Biochemist: The target is a VRR-NUC domain-containing protein from Bacillota: MESEKVTEAYLRDEIKKLGGKAYKFVSPGETGVPDRLCILPGGKVFFVETKSEGKKSTPKQRQQQKRMRDLGCRVYSDVDTKAKVREVIRDAIHAT

The starting antibody Fv, numbered sequentially along each chain, is: VH: EVQLVQSGAEVKKPGESLKISCKGSGYKHITPGSGWVRQMPGKGLEWMGIIYPLIKRTRYSPSFQGQVTISADKSITTAYLQWSSLKASDTAMYYCARDDDELLDFIPELWGQGTLVTVSS VL: DIVMTQTPLSSPVTLGQPASISCRSSQSLFYGDGYIFLSWLQQRPGQPPRLLIYEASKRASGVPDRFSGSGAGTDFTLKISRVEAEDVGVYYCMQDQGLRHTFGGGTKVEIK

A model of the two together, with the target as the first chain:
């Protein structure tokens, strides 16, 4: 069972290997924003909410994720395993 | 060891629906992306799309967007390719392929045996 | 979309002689720190495709060392150092970098 910190570190490291950056994303005035603002070469911007394995987004987090998606942002929710991180990155590489 | 087994050949008429399957067995890892490839008689390979079951995302090639549905069951061991209304031009061999789950790119290490779909009046 | 162009369309080869297949992409397949999202597939007559080479130059499990891949950027080559009868079939390059995966048009290798 993977901790959130292990999964988040894996995400950061794999994005770095691709020449990208996974910034810690903080909004002092808003609760429930995703943990990471990720950028891959080609200007591919997306957000990731990491969790410990088996844990889900809170209601507040889901509300923010929906709002961000409604505004046109790419958001990956409940990213709780290394395997899911790999799928996220594979999908994001092919985004516009 | 790991094998992909596709559902059997189909003979259909235009306008009929169809859902074909690709079942995997023997996985050590349960998270492979499943891609679908069309090969029309005597022609080359055409990428149709892929499902990423863990993040619940499906990506289609433009010529197949809206023409087929790619899905997977809840256990993520079986992927499906589905038409709501077949056309004669859908006559082809259909392959499923699954990637090596430890790499970042799609690497089609595993292939199903193919499903021949024949659509004729 | 990234267009993949293969040459030649057909490669008749004498047994034991080398074969060389070219694949050109319309955009660079480099990504990040030198990742190359190109694979080579073999399809023998009547069989499903089989992975030969991934990341431009890495042989898949069980692929004989007479198959080698090379190239970078937009120009890639698959070589068979000594063609055997079992190497008859169609070879495809596949890219995995653009908005969608695409294949080259295929190169038929046959014994003359």
């Amino acid at each position: 069972m993977e901790s959130e910190k292990v999964t988040e570190a894996y995400l950061r490291d794999e994005i770095k290997k691709l020449g990208g950056k996974a910034y810690k994303f903080v909004s002092p005035g808003e609760t429930g924003v995703p943990d990471r603002l990720c950028i891959l070469p080609g200007g591919k911007v997306f957000f990731v909410e990491t969790k410990s394995e088996g844990k889900k987004s809170t209601p507040k987090q889901r509300q923010q994720q929906k709002r961000m998606r409604d505004l046109g942002c790419r958001v990956y929710s409940d990213v709780d395993t290394k395997a899911k991180v790999r799928e996220v990155i594979r999908d994001a590489i092919h985004a516009t | 060891e790991v094998q992909l087994v596709q559902s059997g050949a189909e003979v259909k008429k235009p306008g009929e629906s169809l859902k074909i399957s690709c079942k995997g067995s023997g996985y050590k890892h349960i998270t492979p992306g499943s891609g679908w490839v069309r090969q029309m008689p005597g022609k080359g390979l055409e990428w149709m799309g892929i499902i990423y079951p863990l993040i619940k995302r499906t990506r289609y090639s433009p010529s197949f967007q809206g023409q087929v549905t790619i899905s997977a069951d809840k256990s993520i061991t079986t992927a499906y390719l589905q038409w709501s209304s077949l056309k004669a031009s859908d006559t082809a061999m259909y392959y499923c392929a699954r990637d090596d789950d430890e790499l970042l790119d799609f690497i089609p290490e595993l292939w199903g045996q193919g499903t021949l779909v024949t659509v004729s009046s | 979309d990234i267009v993949m162009t293969q040459t030649p369309l057909s490669s008749p080869v004498t047994l034991g002689q080398p074969a060389s297949i070219s694949c050109r992409s319309s955009q660079s397949l480099f990504y990040g720190d030198g990742y190359i999202f190109l694979s080579w597939l073999q399809q023998r007559p009547g069989q499903p495709p089989r992975l030969l080479i991934y990341e431009a130059s890495k042989r898949a499990s069980g692929v004989p060392d007479r198959f080698s891949g090379s190239g970078a950027g937009t120009d890639f080559t698959l070589k068979i150092s000594r063609v055997e009868a079992e190497d008859v079939g169609v070879y495809y390059c596949m890219q995995d970098q653009g908005l969608r995966h695409t294949f080259g048009g295929g190169t038929k290798v046959e014994i003359k």

Structural biologist: Every structure and binding change we discuss is a computed prediction, not an observation.

Biochemist: Using H: and L: for the antibody's heavy and light chains, and no prefix for the target, what affinity change is expected for H:Tyr52Arg + L:Gln97Ser?

Structural biologist: H:Tyr52 rests against Glu87, Arg90 and Asp91, while L:Gln97 grazes Lys44, Ile93 and His94. A decrease is expected, with no reliable pose. Replacing a ring with a positive charge beside Arg90 may be responsible, though the two changes aren't separated. The starting design remains the incumbent, our best so far.

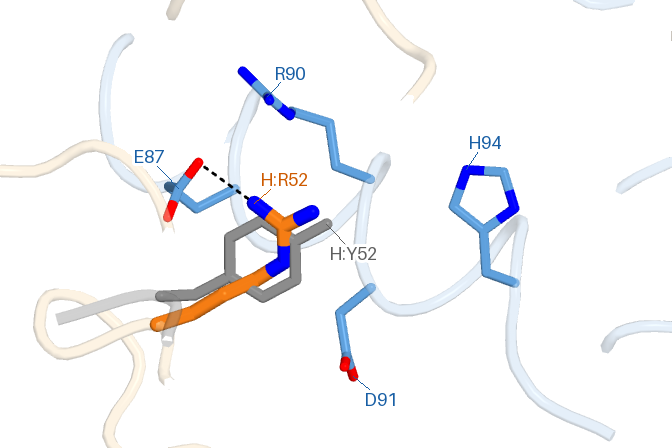
H:Tyr52Arg beside Glu87, Arg90, Asp91 and His94, with the old side chain gray, the new one orange and target residues blue. The close-ups each come from a single predicted structure, whose polar contacts are dashed; the text follows the consensus of the predictions, so the two can differ.

Biochemist: Tell me what H:Leu54Gly + L:Tyr31Phe does to affinity.

Structural biologist: H:Leu54 lies against Ala83, Lys84 and Glu87, and L:Tyr31 against Leu18, Pro41 and Ile93. Predicted affinity is about unchanged, so neither change is kept. Glycine loses the packing but retains a backbone hydrogen bond to Glu87. Phenylalanine preserves the ring's contacts and adds Lys44, suggesting the hydroxyl is dispensable.

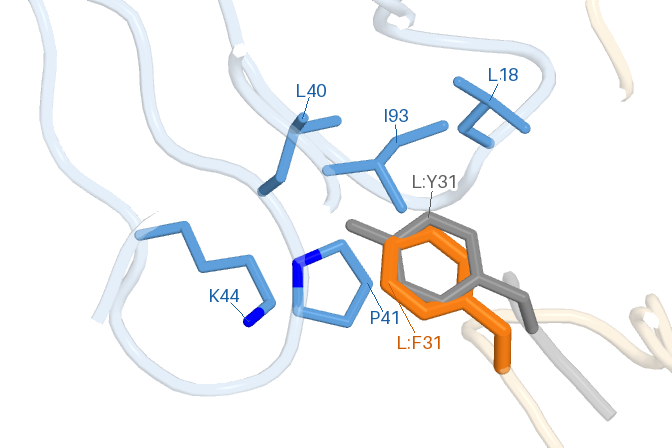
L:Tyr31Phe with Leu18, Leu40, Pro41, Lys44 and Ile93.

Biochemist: Is H:Pro53Ala + L:Asp96Glu affinity-enhancing, reducing or neutral?

Structural biologist: H:Pro53 only brushes Glu87, while L:Asp96 hydrogen-bonds to His94. The variant is modelled as neutral, and the incumbent stays. Glutamate keeps the backbone bond to His94 and trades the side-chain bond for packing, perhaps an even exchange.

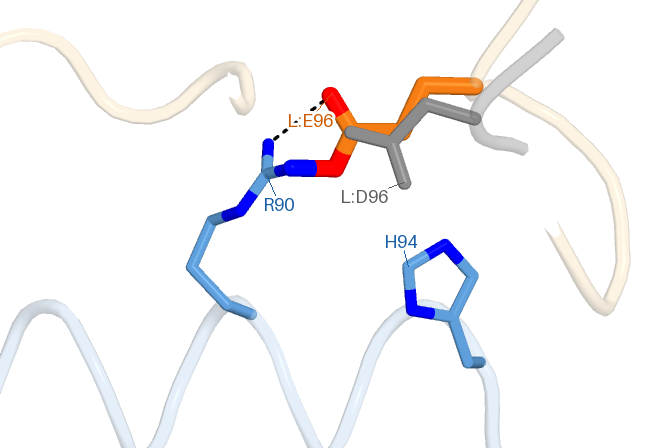
L:Asp96Glu with Arg90 and His94.

Biochemist: What is the expected affinity change for H:Pro53His + L:Phe37Leu?

Structural biologist: The proline skims Glu87, and L:Phe37 just reaches Ile93. A decrease is predicted, without a dependable pose, so we drop both. Such faint contacts don't explain it; either residue might support the shape of its loop.

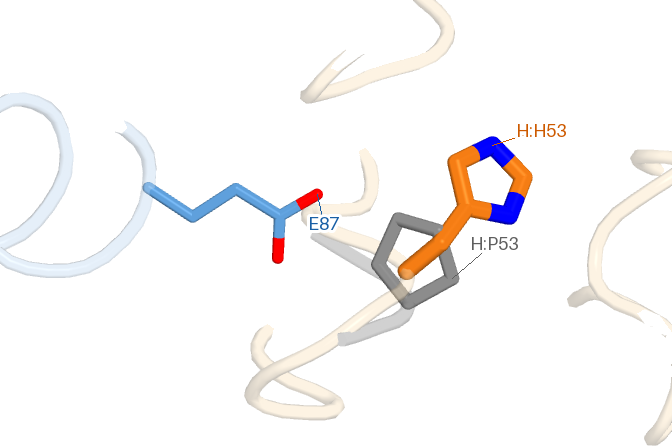
H:Pro53His near Glu87.

Biochemist: What does H:Ile107Ala + L:Tyr31Phe do to affinity?

Structural biologist: H:Ile107 has no consistent target contact, and L:Tyr31 meets Leu18, Pro41 and Ile93. The pair raises predicted affinity greatly and becomes the incumbent. Alanine makes no steady contact either, and phenylalanine keeps the same partners. Elsewhere, H:Asp99 gains packing against Arg90, and H:Leu104 against Glu14 and Arg90. The smaller alanine may let the third heavy-chain loop settle closer, although no variant isolates either change.

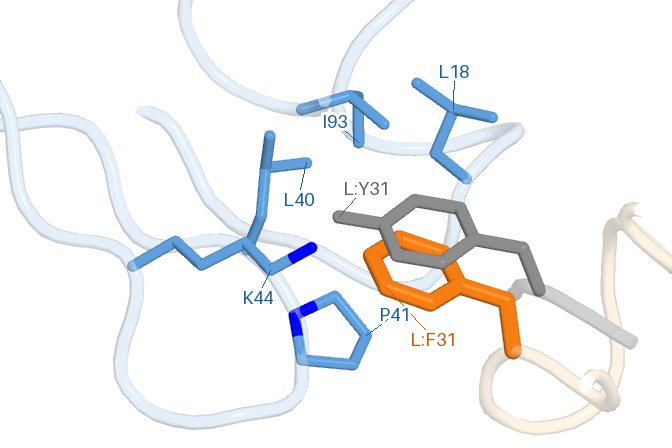
L:Tyr31Phe among Leu18, Leu40, Pro41, Lys44 and Ile93.

Biochemist: How would you categorise H:Ile55Leu + L:Gln97Leu?

Structural biologist: H:Ile55 nestles among Tyr76, Glu87, Val88 and Asp91, and L:Gln97 now grazes only Lys44. The prediction is affinity-neutral, so the incumbent stands. H:Leu55 keeps those partners and adds Lys84, suggesting a similar hydrophobic side chain serves equally well. L:Leu97 lightly touches Ile93 and His94.

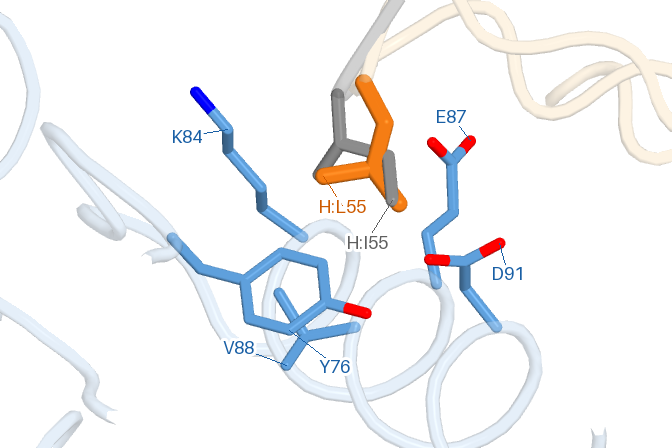
H:Ile55Leu with Tyr76, Lys84, Glu87, Val88 and Asp91.

Biochemist: What should I expect from H:Tyr52His + H:Leu104Glu?

Structural biologist: In the incumbent, H:Tyr52 contacts Glu87, Arg90 and Asp91 and hydrogen-bonds to His94. H:Leu104 lies against Glu14, Arg86, Ile89 and Arg90. Expect a large decrease in affinity, with no trustworthy pose; neither change survives. Histidine may not fill the tyrosine's space, and glutamate might clash with Glu14, but I can't apportion the loss.

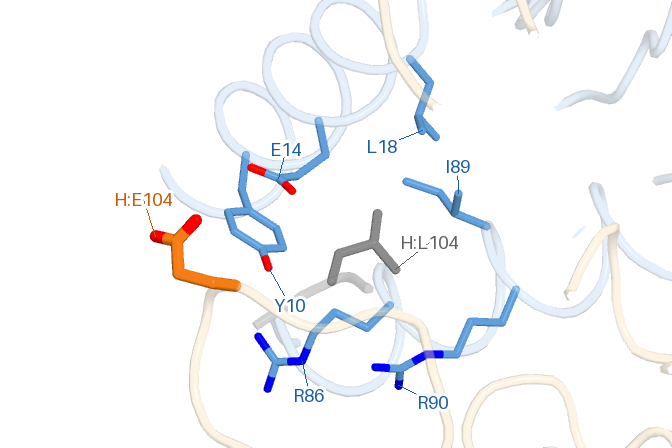
H:Leu104Glu laid onto the earlier design's pose, with Glu14, Arg86, Ile89 and Arg90.

Biochemist: Tell me how L:Gly34Asp + L:Gly98Gln affects affinity.

Structural biologist: These glycines just brush Lys17 and His94, respectively. Computed affinity stays about level, and we keep the incumbent. Aspartate finds no steady partner, and glutamine still only grazes His94, so the added side chains seem to offer little. Elsewhere, H:Leu104 loses its packing against Arg90, and L:Phe31 against Leu18.

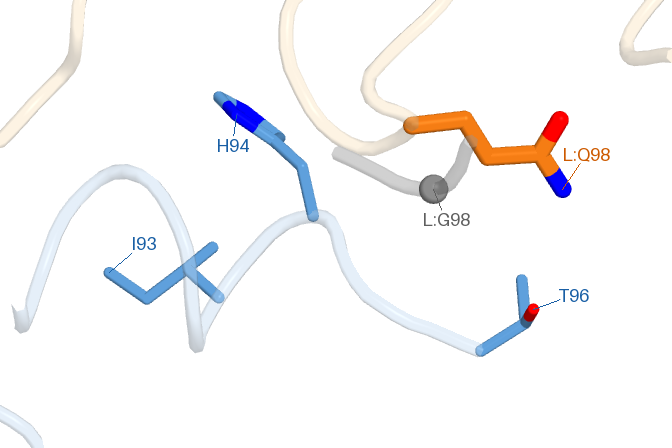
L:Gly98Gln with Ile93, His94 and Thr96.

Biochemist: Categorise H:Thr31Gly + H:Leu104Asp: enhancing, reducing or neutral?

Structural biologist: H:Thr31 skims Glu87, whereas H:Leu104 sits among Glu14, Arg86, Ile89 and Arg90. It is predicted to be neutral and isn't adopted. Aspartate loses the leucine's contacts, and backbone hydrogen bonds from H:Asp100 and H:Leu103 to Arg90 disappear. New packing between H:Pro32 and Arg86 may compensate. The leucine thus looks replaceable, even by an acid, which casts more suspicion on H:Tyr52His earlier.

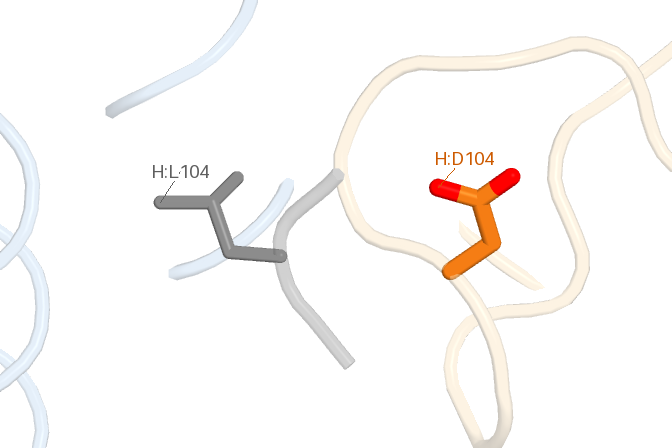
H:Leu104Asp, with the old binder laid onto the new pose.

Biochemist: What affinity change is expected for L:Gln97Leu + L:Gly98Thr?

Structural biologist: The old residues make glancing contact with Lys44 and His94, respectively. An increase is expected, making this the incumbent. Leucine brushes Ile93 and His94, and threonine brushes His94. Meanwhile, H:Arg57 loses its packing against Asp91 and approaches the like-charged Arg69. These contacts don't explain the gain.

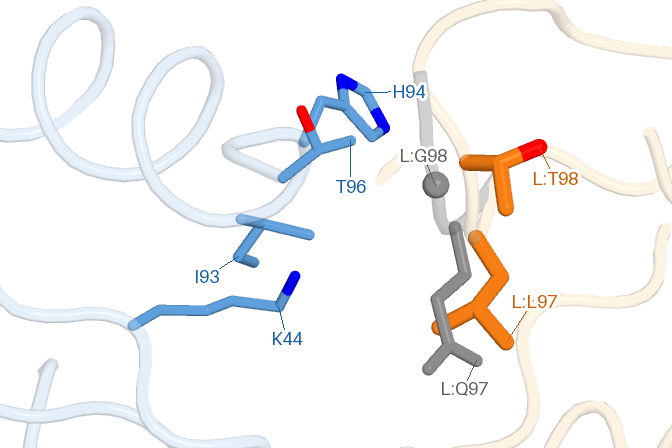
L:Gln97Leu + L:Gly98Thr with Lys44, Ile93, His94 and Thr96.

Biochemist: What does L:Tyr35Leu + L:Thr98Gln do to affinity?

Structural biologist: L:Tyr35 leans on Leu18, and L:Thr98 hardly reaches His94. Modelled affinity is essentially unchanged, so the incumbent holds. Leucine only grazes Leu18, and glutamine stays at the edge of His94. The tyrosine's packing therefore seems to contribute little.

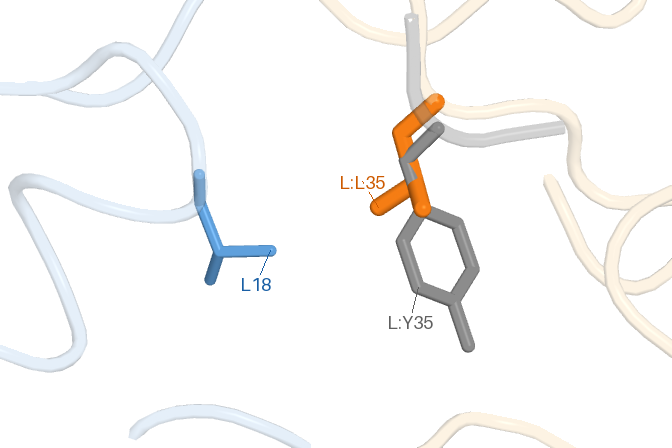
L:Tyr35Leu beside Leu18.

Biochemist: Which category fits L:Asp33Ile + L:Tyr35Leu?

Structural biologist: L:Asp33 has no regular target partner, and L:Tyr35 rests on Leu18. The prediction is again neutral, and neither is retained. Isoleucine finds no partner, leucine skims Leu18, and L:Phe31 loses packing against Leu40. This edge of the interface appears tolerant.

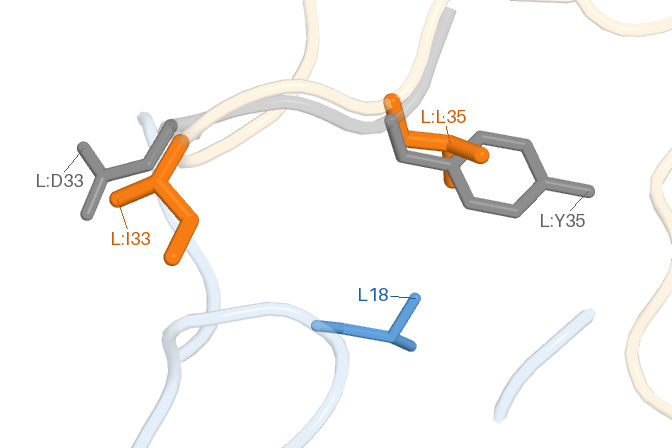
L:Asp33Ile + L:Tyr35Leu with Leu18.

Biochemist: How is affinity expected to move with H:Leu54Trp + H:Asp99Tyr?

Structural biologist: H:Leu54 covers Ala83, Lys84 and Glu87, while H:Asp99 presses against Arg90 and forms a salt bridge with it. Predicted affinity falls, so we keep the incumbent. Tryptophan retains Lys84 and Glu87 but loses Ala83. Tyrosine touches Arg90 but cannot pair with its charge. That is a plausible cost, although H:Asp105 forms a replacement bridge and the tryptophan could also be responsible.

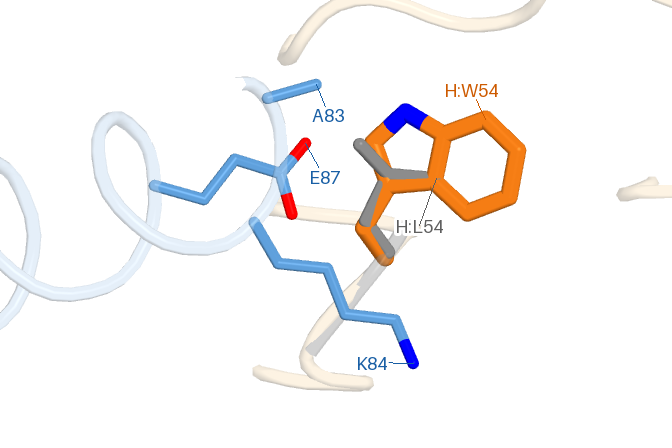
H:Leu54Trp with Ala83, Lys84 and Glu87.

Biochemist: Tell me what H:Ile55Gln + H:Phe106Ser does to affinity.

Structural biologist: H:Ile55 fits among Tyr76, Glu87, Val88 and Asp91, and H:Phe106 against Leu18, Arg90 and Ile93. The pair lowers predicted affinity sharply, yields no reliable pose and is discarded. Both changes put polar groups where hydrophobic side chains covered partly nonpolar surfaces, so either could drive the loss.

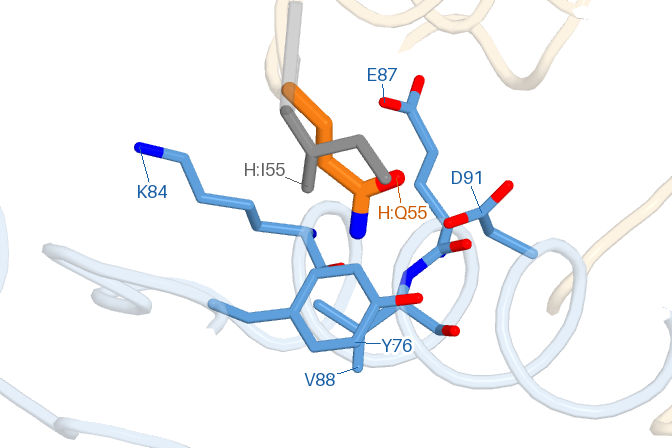
H:Ile55Gln laid onto the earlier design's pose, with Tyr76, Lys84, Glu87, Val88 and Asp91.

Biochemist: Is H:Phe106Trp + L:Gly32Trp enhancing, reducing or neutral?

Structural biologist: H:Phe106 contacts Leu18, Arg90 and Ile93, and L:Gly32 just touches Pro41. It is modelled as strongly affinity-reducing, so the incumbent stays. L:Trp32 gains packing against Leu18, Gly19 and Pro41, but H:Trp106 has no steady target contact. Packing also disappears between H:Asp99 and Arg90, L:Phe31 and Leu40, and L:Leu99 and His94. Two bulky rings may overcrowd the region around Leu18.

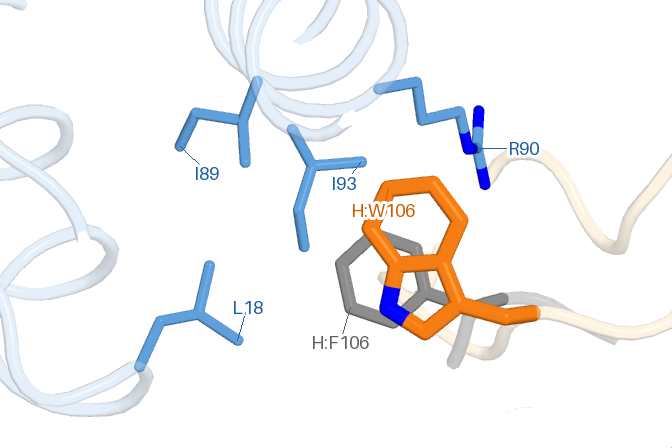
H:Phe106Trp with Leu18, Ile89, Arg90 and Ile93.

Biochemist: Which design is best overall?

Structural biologist: The one carrying H:Ile107Ala + L:Tyr31Phe + L:Gln97Leu + L:Gly98Thr. Its interface is confidently modelled, and it is predicted to bind far better than the start: VH: EVQLVQSGAEVKKPGESLKISCKGSGYKHITPGSGWVRQMPGKGLEWMGIIYPLIKRTRYSPSFQGQVTISADKSITTAYLQWSSLKASDTAMYYCARDDDELLDFAPELWGQGTLVTVSS VL: DIVMTQTPLSSPVTLGQPASISCRSSQSLFFGDGYIFLSWLQQRPGQPPRLLIYEASKRASGVPDRFSGSGAGTDFTLKISRVEAEDVGVYYCMQDLTLRHTFGGGTKVEIK

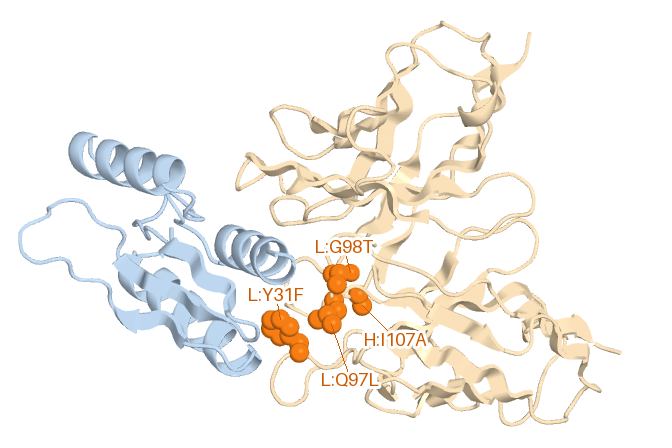
The final complex, with the target pale blue, the binder pale orange and side chains that differ from the start as orange spheres.

Biochemist: What does this target want from a binder?

Structural biologist: The predictions favor covering the helical stretch from Ala83 to His94 and the neighboring patch around Leu18. That suggests tyrosine at H:52, a branched hydrophobic residue at H:55, and phenylalanine at H:106 and L:31. Salt bridges join H:Asp99 to Arg90 and H:Arg59 to Asp91, though the arginine is never varied.

They also favor alanine at H:107, leucine at L:97 and threonine at L:98, despite little direct contact. H:104 and L:35 touch the target yet tolerate some replacements. The predictions discourage replacing H:Tyr52 or H:Asp99, making H:55 and H:106 polar, enlarging H:106 and L:32 together, or combining H:Pro53His + L:Phe37Leu. Because every change comes paired, each single-position preference remains an inference.